# Swapping residues in a nanobody against HPr

The target is the phosphocarrier protein HPr of the phosphotransferase system, from Eubacteriales.

Target sequence: MERKVTIVNASGLHARPAGMFVKKASEFKSSVEIEFNGKKINAKSIMGVMSLGLAKGNEIKIIANGEDAQSALDALVALVESGFGE

Starting nanobody, numbered sequentially along the chain: QVQLQESGGGLVQAGGSLRLSCAASGNTSGIFEMGWYRQAPGKEREFVASILYFGSTAYADSVKGRFTISRDNAKNTVYLQMNSLKPEDTAVYYCAVAQFSPRDPDELFTYWGQGTQVTVSS

In silico complex, binder last:
């Protein structure tokens, strides 16, 4: 199960936004991954997520598998689209 | 405060193996992720691998299938088994940990080791 979403906040997905994203992803039992530029990384890893270098305007794919995968995707897409409070 | 001590670096021929270790000490409760970055001369520091408390892992594409990360939660120690080493793996390898603040759930603390040199000769 997967969703595409575009990063909209000025600072992208580093430091505080990356922490918010990973913490939200970790609330779900499903596995969650981010795919960007042919790289796929565990979305529950702060170090992995920050390594993608995501910036405003980058489109990513969020991939979830498990019993709560739909809820995980809905929450994470909403968080990204909100701009992480920026 | 968390203190990190790396060990296991050195000189090895291409195709060889090394095992890095990093022990965390100090205020280690709440560490949820441990891992490794590396920096080659004249290059930016890059992510290598990380492991979450319960064993979930992440790897950079350049090391997948060659490097294996593991941790011993009782010792607060993370390990990086590096196989099939290439000259391109030559770098200073830094241990890193991530810890969320119990007082501000959005605040992230990261701690870094001093680094251990890995040199892969052709």
């Amino acid at each position: 199960m997967e969703r595409k979403v575009t990063i909209v906040n000025a600072s992208g997905l580093h430091a505080r936004p990356a922490g918010m994203f990973v913490k939200k992803a970790s609330e779900f039992k499903s596995s969650v991954e981010i795919e960007f530029n042919g790289k796929k990384i565990n979305a529950k890893s702060i170090m992995g997520v920050m390594s993608l270098g995501l910036a405003k305007g980058n489109e990513i794919k969020i991939i979830a598998n498990g019993e709560d995968a739909q809820s995980a995707l809905d929450a994470l897409v909403a968080l990204v689209e909100s701009g992480f409070g920026e | 405060q968390v203190q990190l001590q790396e060990s296991g670096g050195g000189l090895v021929q291409a195709g060889g193996s090394l095992r890095l270790s990093c022990a965390a000490s100090g205020n280690t409760s709440g560490i949820f992720e441990m891992g490794w970055y590396r920096q080659a001369p004249g290059k930016e520091r890059e992510f290598v691998a990380s492991i979450l408390y319960f064993g979930s892992t992440a790897y950079a594409d350049s090391v997948k299938g060659r490097f294996t990360i593991s941790r011993d939660n009782a010792k607060n120690t993370v390990y990086l088994q590096m196989n099939s080493l290439k000259p391109e793996d030559t770098a200073v390898y830094y241990c890193a940990v991530a810890q969320f603040s119990p007082r501000d759930p959005d605040e992230l603390f990261t701690y870094w080791g001093q680094g251990t040199q890995v040199t892969v000769s052709s």

All structures and effects here come from comparing computed models, not from measurements.

## Round 1

The binder's CDR3 residues Ala96 and Asp106 touch target Met47 and form a salt bridge with target Lys23, respectively. If the starting design, our first parent sequence, acquires p.Ala96Val and p.Asp106Glu, which way does binding move?

Prediction: Probably nowhere, so the parent stays. Val96 still touches Met47, while Glu106 pairs with target Arg16 instead, apparently trading one salt bridge for another.

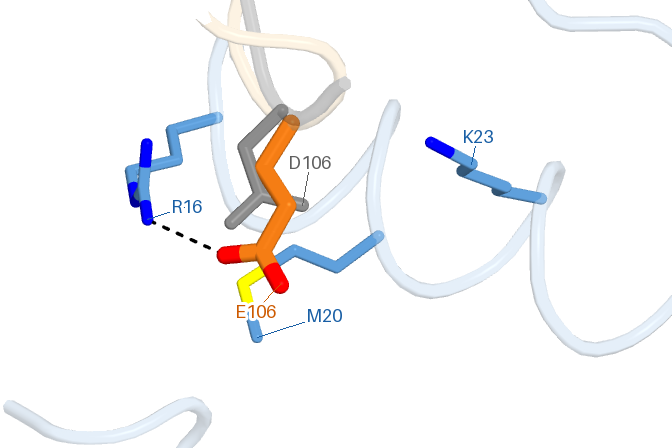
The p.Asp106Glu swap near Arg16, Met20 and Lys23, with the old side chain gray, the new one orange and target residues blue. The close-ups each come from a single predicted structure, whose polar contacts are dashed; the text counts only contacts that most of the models share.

## Round 2

Binder Glu33 in CDR1 hydrogen-bonds to target Ser45 and the backbone of Ile46 and Met47; Ala58 in CDR2 grazes target Asn42 and Ser45. Do p.Glu33Trp and p.Ala58Leu improve affinity?

Prediction: No, affinity is poorer, and both are dropped. No reliable binding arrangement emerges. Tryptophan cannot accept hydrogen bonds as a carboxylate does, a plausible cause, though Leu58 may contribute.

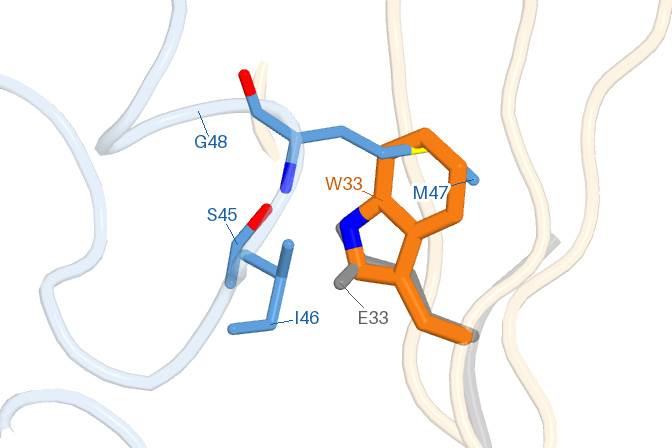
The p.Glu33Trp swap, overlaid on the earlier pose, beside target Ser45, Ile46, Met47 and Gly48.

## Round 3

Binder Phe32 in CDR1 rests against target Val22 and Ile46. What happens to binding with p.Phe32Leu?

Prediction: Binding stays put, as does the parent. Leu32 only brushes Ile46, and binder Phe100 loses contact with target Lys23, so these contacts seem to count for little here.

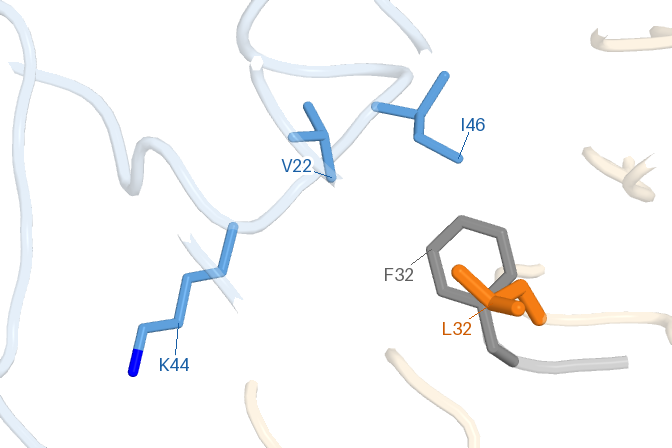
The p.Phe32Leu swap near target Val22, Lys44 and Ile46.

## Round 4

Binder Ala96 touches target Met47, and the backbone of Pro105 in CDR3 hydrogen-bonds to target Lys23. How do p.Ala96Leu and p.Pro105Val look for binding?

Prediction: Unremarkable, and neither is kept. Both contacts survive, though binder Phe100 leaves target Ile46. A bond made through the backbone probably needs no particular side chain.

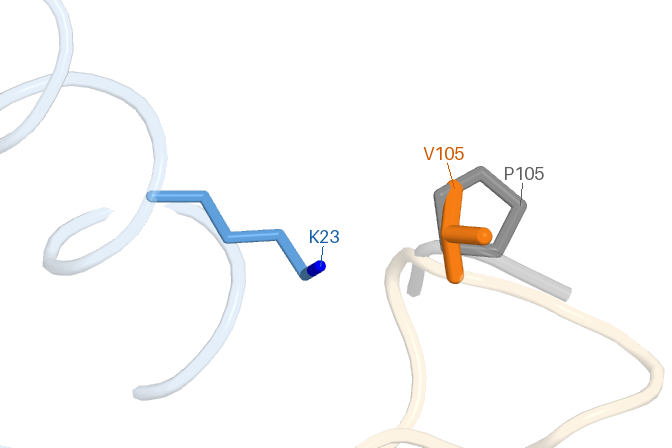
The p.Pro105Val swap beside target Lys23.

## Round 5

Binder Phe100 in CDR3 lies against target Gly19, Lys23 and Ile46. Is p.Phe100His worth pursuing?

Prediction: Not for binding, which is about unchanged, so Phe100 stays. The more polar His100 makes no lasting target contact, suggesting that those contacts are dispensable.

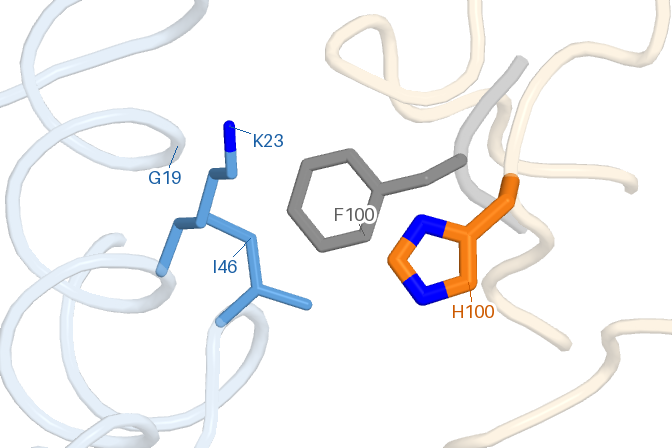
The p.Phe100His swap near target Gly19, Lys23 and Ile46.

## Round 6

If the parent sequence instead acquires p.Phe100Ala, removing the ring beside target Gly19, Lys23 and Ile46, which way does binding move?

Prediction: Downward, most likely, and the swap is discarded. The model finds no convincing pose. Since histidine is tolerated without steady contacts, a bulky ring may matter for holding CDR3 in shape.

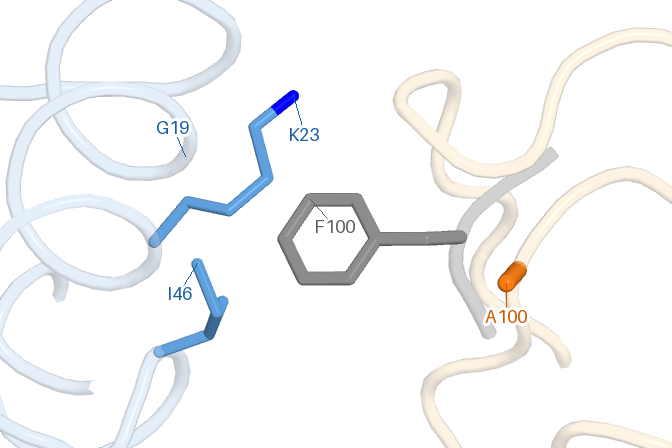
The p.Phe100Ala swap, overlaid on the earlier pose, near target Gly19, Lys23 and Ile46.

## Round 7

Binder Ser50 in CDR2 hydrogen-bonds to target Ser45 and touches Met47. Does p.Ser50Ala give better affinity than the parent has?

Prediction: Yes, better affinity, and this becomes the parent sequence. Ala50 gives up the hydrogen bond but keeps the Met47 contact. A methyl group may suit that hydrophobic neighbor better than a hydroxyl, which is costly to strip of water.

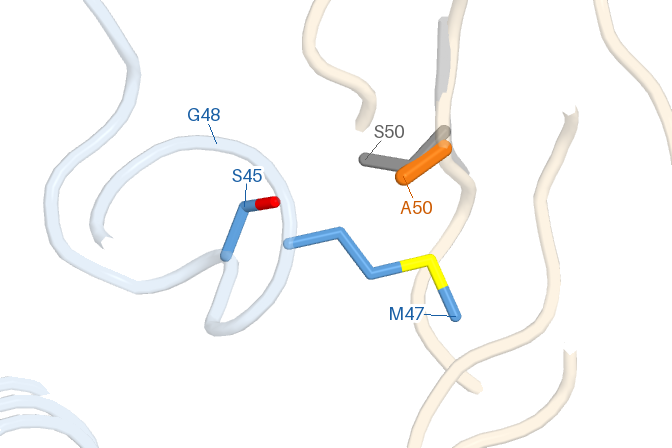
The p.Ser50Ala swap near target Ser45, Met47 and Gly48.

## Round 8

In the binder's CDR3, Ala98 scarcely reaches target Ile46 and Met47, while Leu108 contacts Ile46. What happens to binding with p.Ala98Val and p.Leu108Phe?

Prediction: Binding increases greatly, and both join the parent sequence. Val98 sits against Ile46 and Met47, Phe108 spans target Ala15, Gly19 and Ile46, and binder Phe100 regains the Ile46 contact it lost in round 7. Larger hydrophobic side chains probably fill space around this nonpolar patch, though their separate shares are unknown.

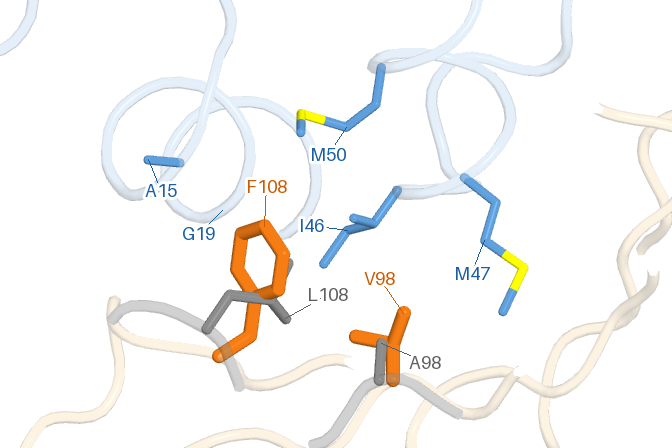
The p.Leu108Phe and p.Ala98Val swaps among target Ala15, Gly19, Ile46, Met47 and Met50.

## Round 9

Binder Ala50 touches target Met47. How does p.Ala50Ser look for binding in the current parent?

Prediction: Poor; binding deteriorates, and Ala50 stays. The hydrogen bond to target Ser45 returns, while binder Glu33 loses its packing against Ile46. As in round 7, the bond apparently does not repay placing a polar group beside Met47.

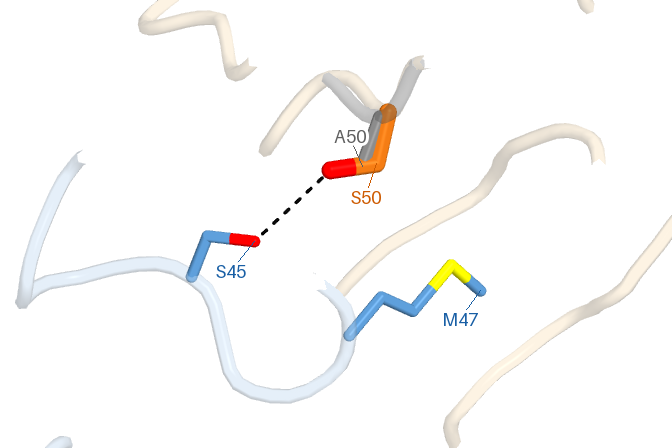
The p.Ala50Ser swap beside target Ser45 and Met47.

## Round 10

Binder Phe32 contacts target Val22 and Ile46, and Phe108 covers target Ala15, Gly19 and Ile46. Is a variant with p.Phe32Tyr and p.Phe108Trp worth pursuing?

Prediction: Yes, it binds better and becomes the parent sequence. Tyr32 keeps Val22 and hydrogen-bonds to target Ser26 and the Lys44 backbone. Trp108 lies against Ala15, Ile46 and Met50 and hydrogen-bonds to the Ala15 backbone. Both rings add a polar group while retaining hydrophobic contact, and either could explain the gain.

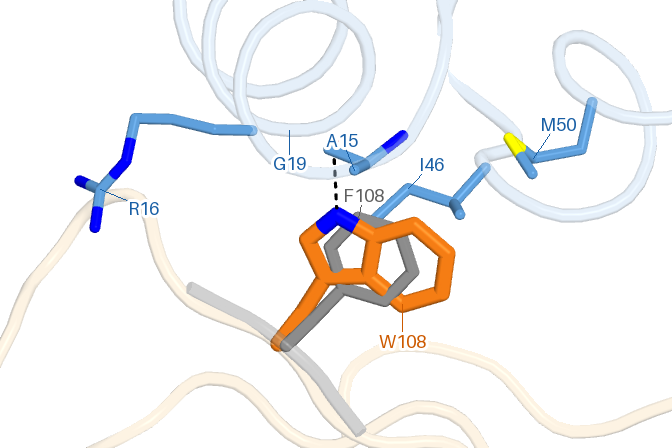
The p.Phe108Trp swap among target Ala15, Arg16, Gly19, Ile46 and Met50.

## Round 11

Binder Pro105 holds target Lys23 through a backbone hydrogen bond. If the parent acquires p.Pro105Glu, which way does binding move?

Prediction: It stays flat, so Pro105 remains. Glu105 makes the same backbone bond and no salt bridge, again suggesting that this side chain matters little.

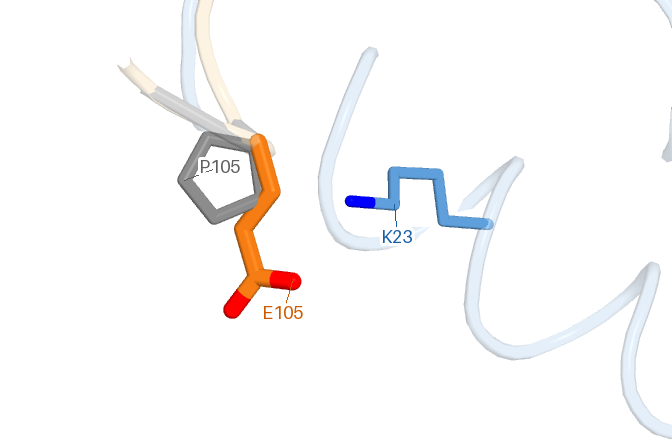
The p.Pro105Glu swap beside target Lys23.

## Round 12

Binder Glu33 hydrogen-bonds to target Ser45 and the Ile46 and Met47 backbone, while the backbone of Thr57 in CDR2 bonds to target Asn42. Do p.Glu33Val and p.Thr57Ser improve affinity?

Prediction: No, affinity is far poorer, and both are rejected. The complex has no dependable pose. Serine could in principle keep a backbone bond, so suspicion falls on losing the Glu33 carboxylate, although neither round that removes it does so alone.

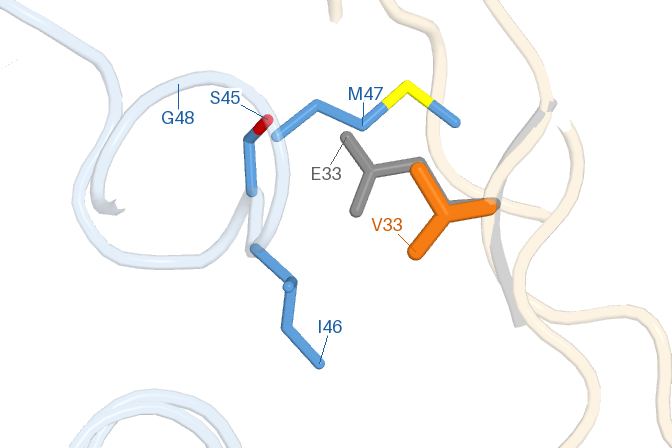
The p.Glu33Val swap, overlaid on the earlier pose, beside target Ser45, Ile46, Met47 and Gly48.

## Round 13

In the current parent, Asp104 of CDR3 forms a salt bridge with target Arg16. What happens to binding with p.Asp104Tyr?

Prediction: Binding holds about level, and the parent is retained. Tyr104 has no persistent target contact, while binder Tyr32 and Glu33 pick up target Ile46. The salt bridge may be worth little, or those contacts may offset its loss.

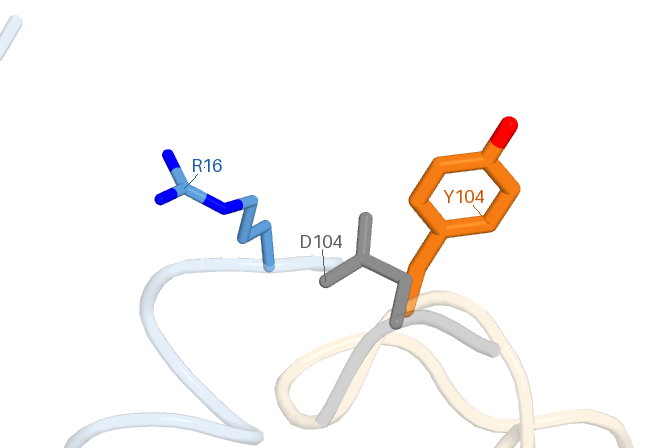
The p.Asp104Tyr swap near target Arg16.

## Round 14

Binder Tyr32 touches target Val22 and hydrogen-bonds to Ser26 and the Lys44 backbone; Tyr59 in CDR2 skims target Ile41. How do p.Tyr32Phe and p.Tyr59Phe look for binding?

Prediction: Unremarkable, with binding about unchanged, so both tyrosines stay. Phe32 loses the hydrogen bonds but contacts Val22 and Ile46, and Phe59 still skims Ile41. This hints that Trp108 supplied more of the gain in round 10, without isolating it.

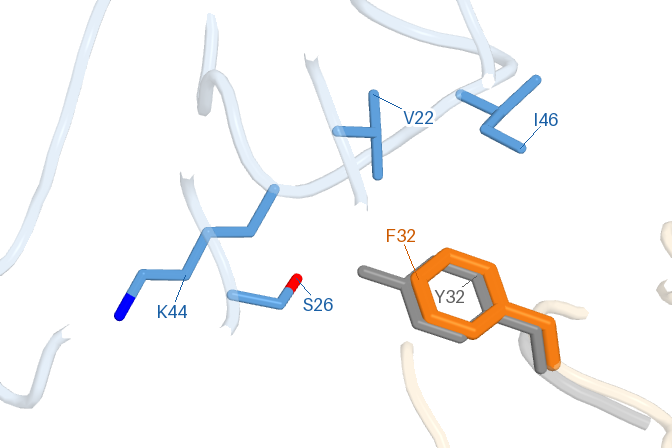
The p.Tyr32Phe swap near target Val22, Ser26, Lys44 and Ile46.

## Round 15

Binder Leu52 in CDR2 contacts target Lys44, and Asp106 now lies against target Arg16 and Met20. Is a variant with p.Leu52Phe and p.Asp106Leu worth pursuing?

Prediction: No, it binds far worse and is set aside. Phe52 touches Lys44 and Ser45, and Leu106 keeps the same neighbors. Elsewhere, binder Tyr32 and Ser56 lose their hydrogen bonds to target Ser26 and Asn42, and Ala58 loses contact with target Ile41. The larger ring may displace CDR2, or removing a negative charge beside Arg16 may hurt.

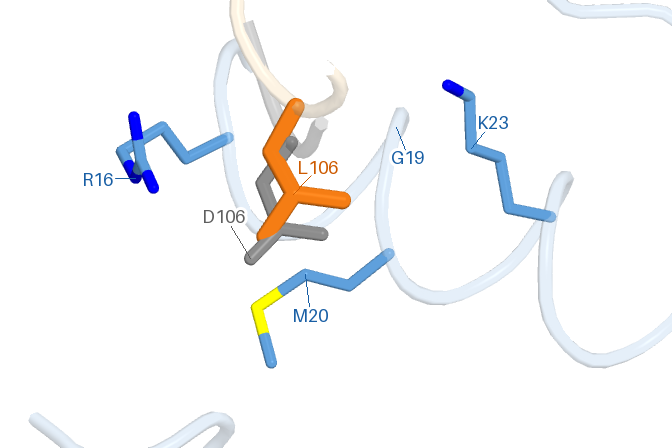
The p.Asp106Leu swap among target Arg16, Gly19, Met20 and Lys23.

## Round 16

Binder Tyr32 engages target Val22, Ser26 and Lys44, and Asp104 pairs with target Arg16. If the parent acquires p.Tyr32Met and p.Asp104Pro, which way does binding move?

Prediction: Sharply downward, so neither is kept. The pose shifts: Met32 just grazes Ile46, Pro104 has no stable contact, and binder Phe47, Ser56 and Ala58 let go of target Ser51, Asn42 and Ile41, respectively. Both positions tolerate other swaps, so proline's rigid backbone may distort CDR3, or the two losses may compound.

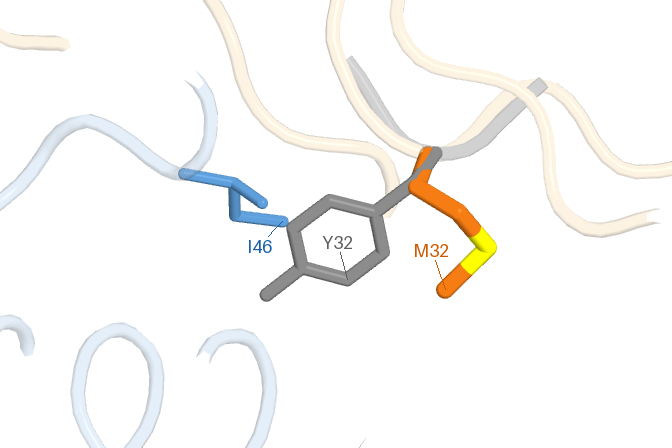
The p.Tyr32Met swap near target Ile46, with the old binder overlaid on the new pose.

## What this target wants from a binder

The best design is the parent from round 10, carrying p.Phe32Tyr, p.Ser50Ala, p.Ala98Val and p.Leu108Trp. It has a confidently modelled interface and is predicted to bind far better than the start.

Final sequence: QVQLQESGGGLVQAGGSLRLSCAASGNTSGIYEMGWYRQAPGKEREFVAAILYFGSTAYADSVKGRFTISRDNAKNTVYLQMNSLKPEDTAVYYCAVVQFSPRDPDEWFTYWGQGTQVTVSS

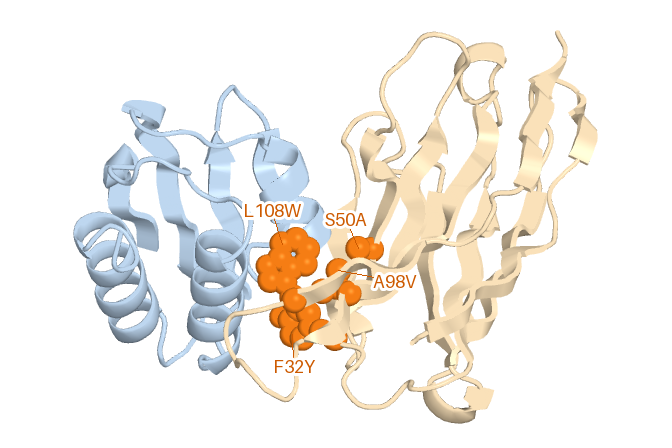
The final complex, with the target pale blue, the binder pale orange and side chains that differ from the start as orange spheres.

The predictions favor close hydrophobic packing around the target's helical Ile46 and Met47. On the binder, that means framework Tyr37 and Phe47 against Met47, small nonpolar Ala50, Val98 touching both residues, and a large aromatic at 108, where tryptophan also reaches target Ala15 and Met50.

They also favor keeping binder Glu33, which hydrogen-bonds to target Ser45 and the following backbone, a ring at 100, and the CDR2 contacts with target Ile41, Asn42 and Lys44. Binder position 32 accepts tyrosine or phenylalanine, position 105 is permissive, and the salt bridge from 104 appears optional.

The predictions argue against serine at binder position 50 and alanine at 100. Replacing Glu33, combining Phe52 with Leu106, and combining Met32 with Pro104 also look risky, though that evidence comes only from paired swaps.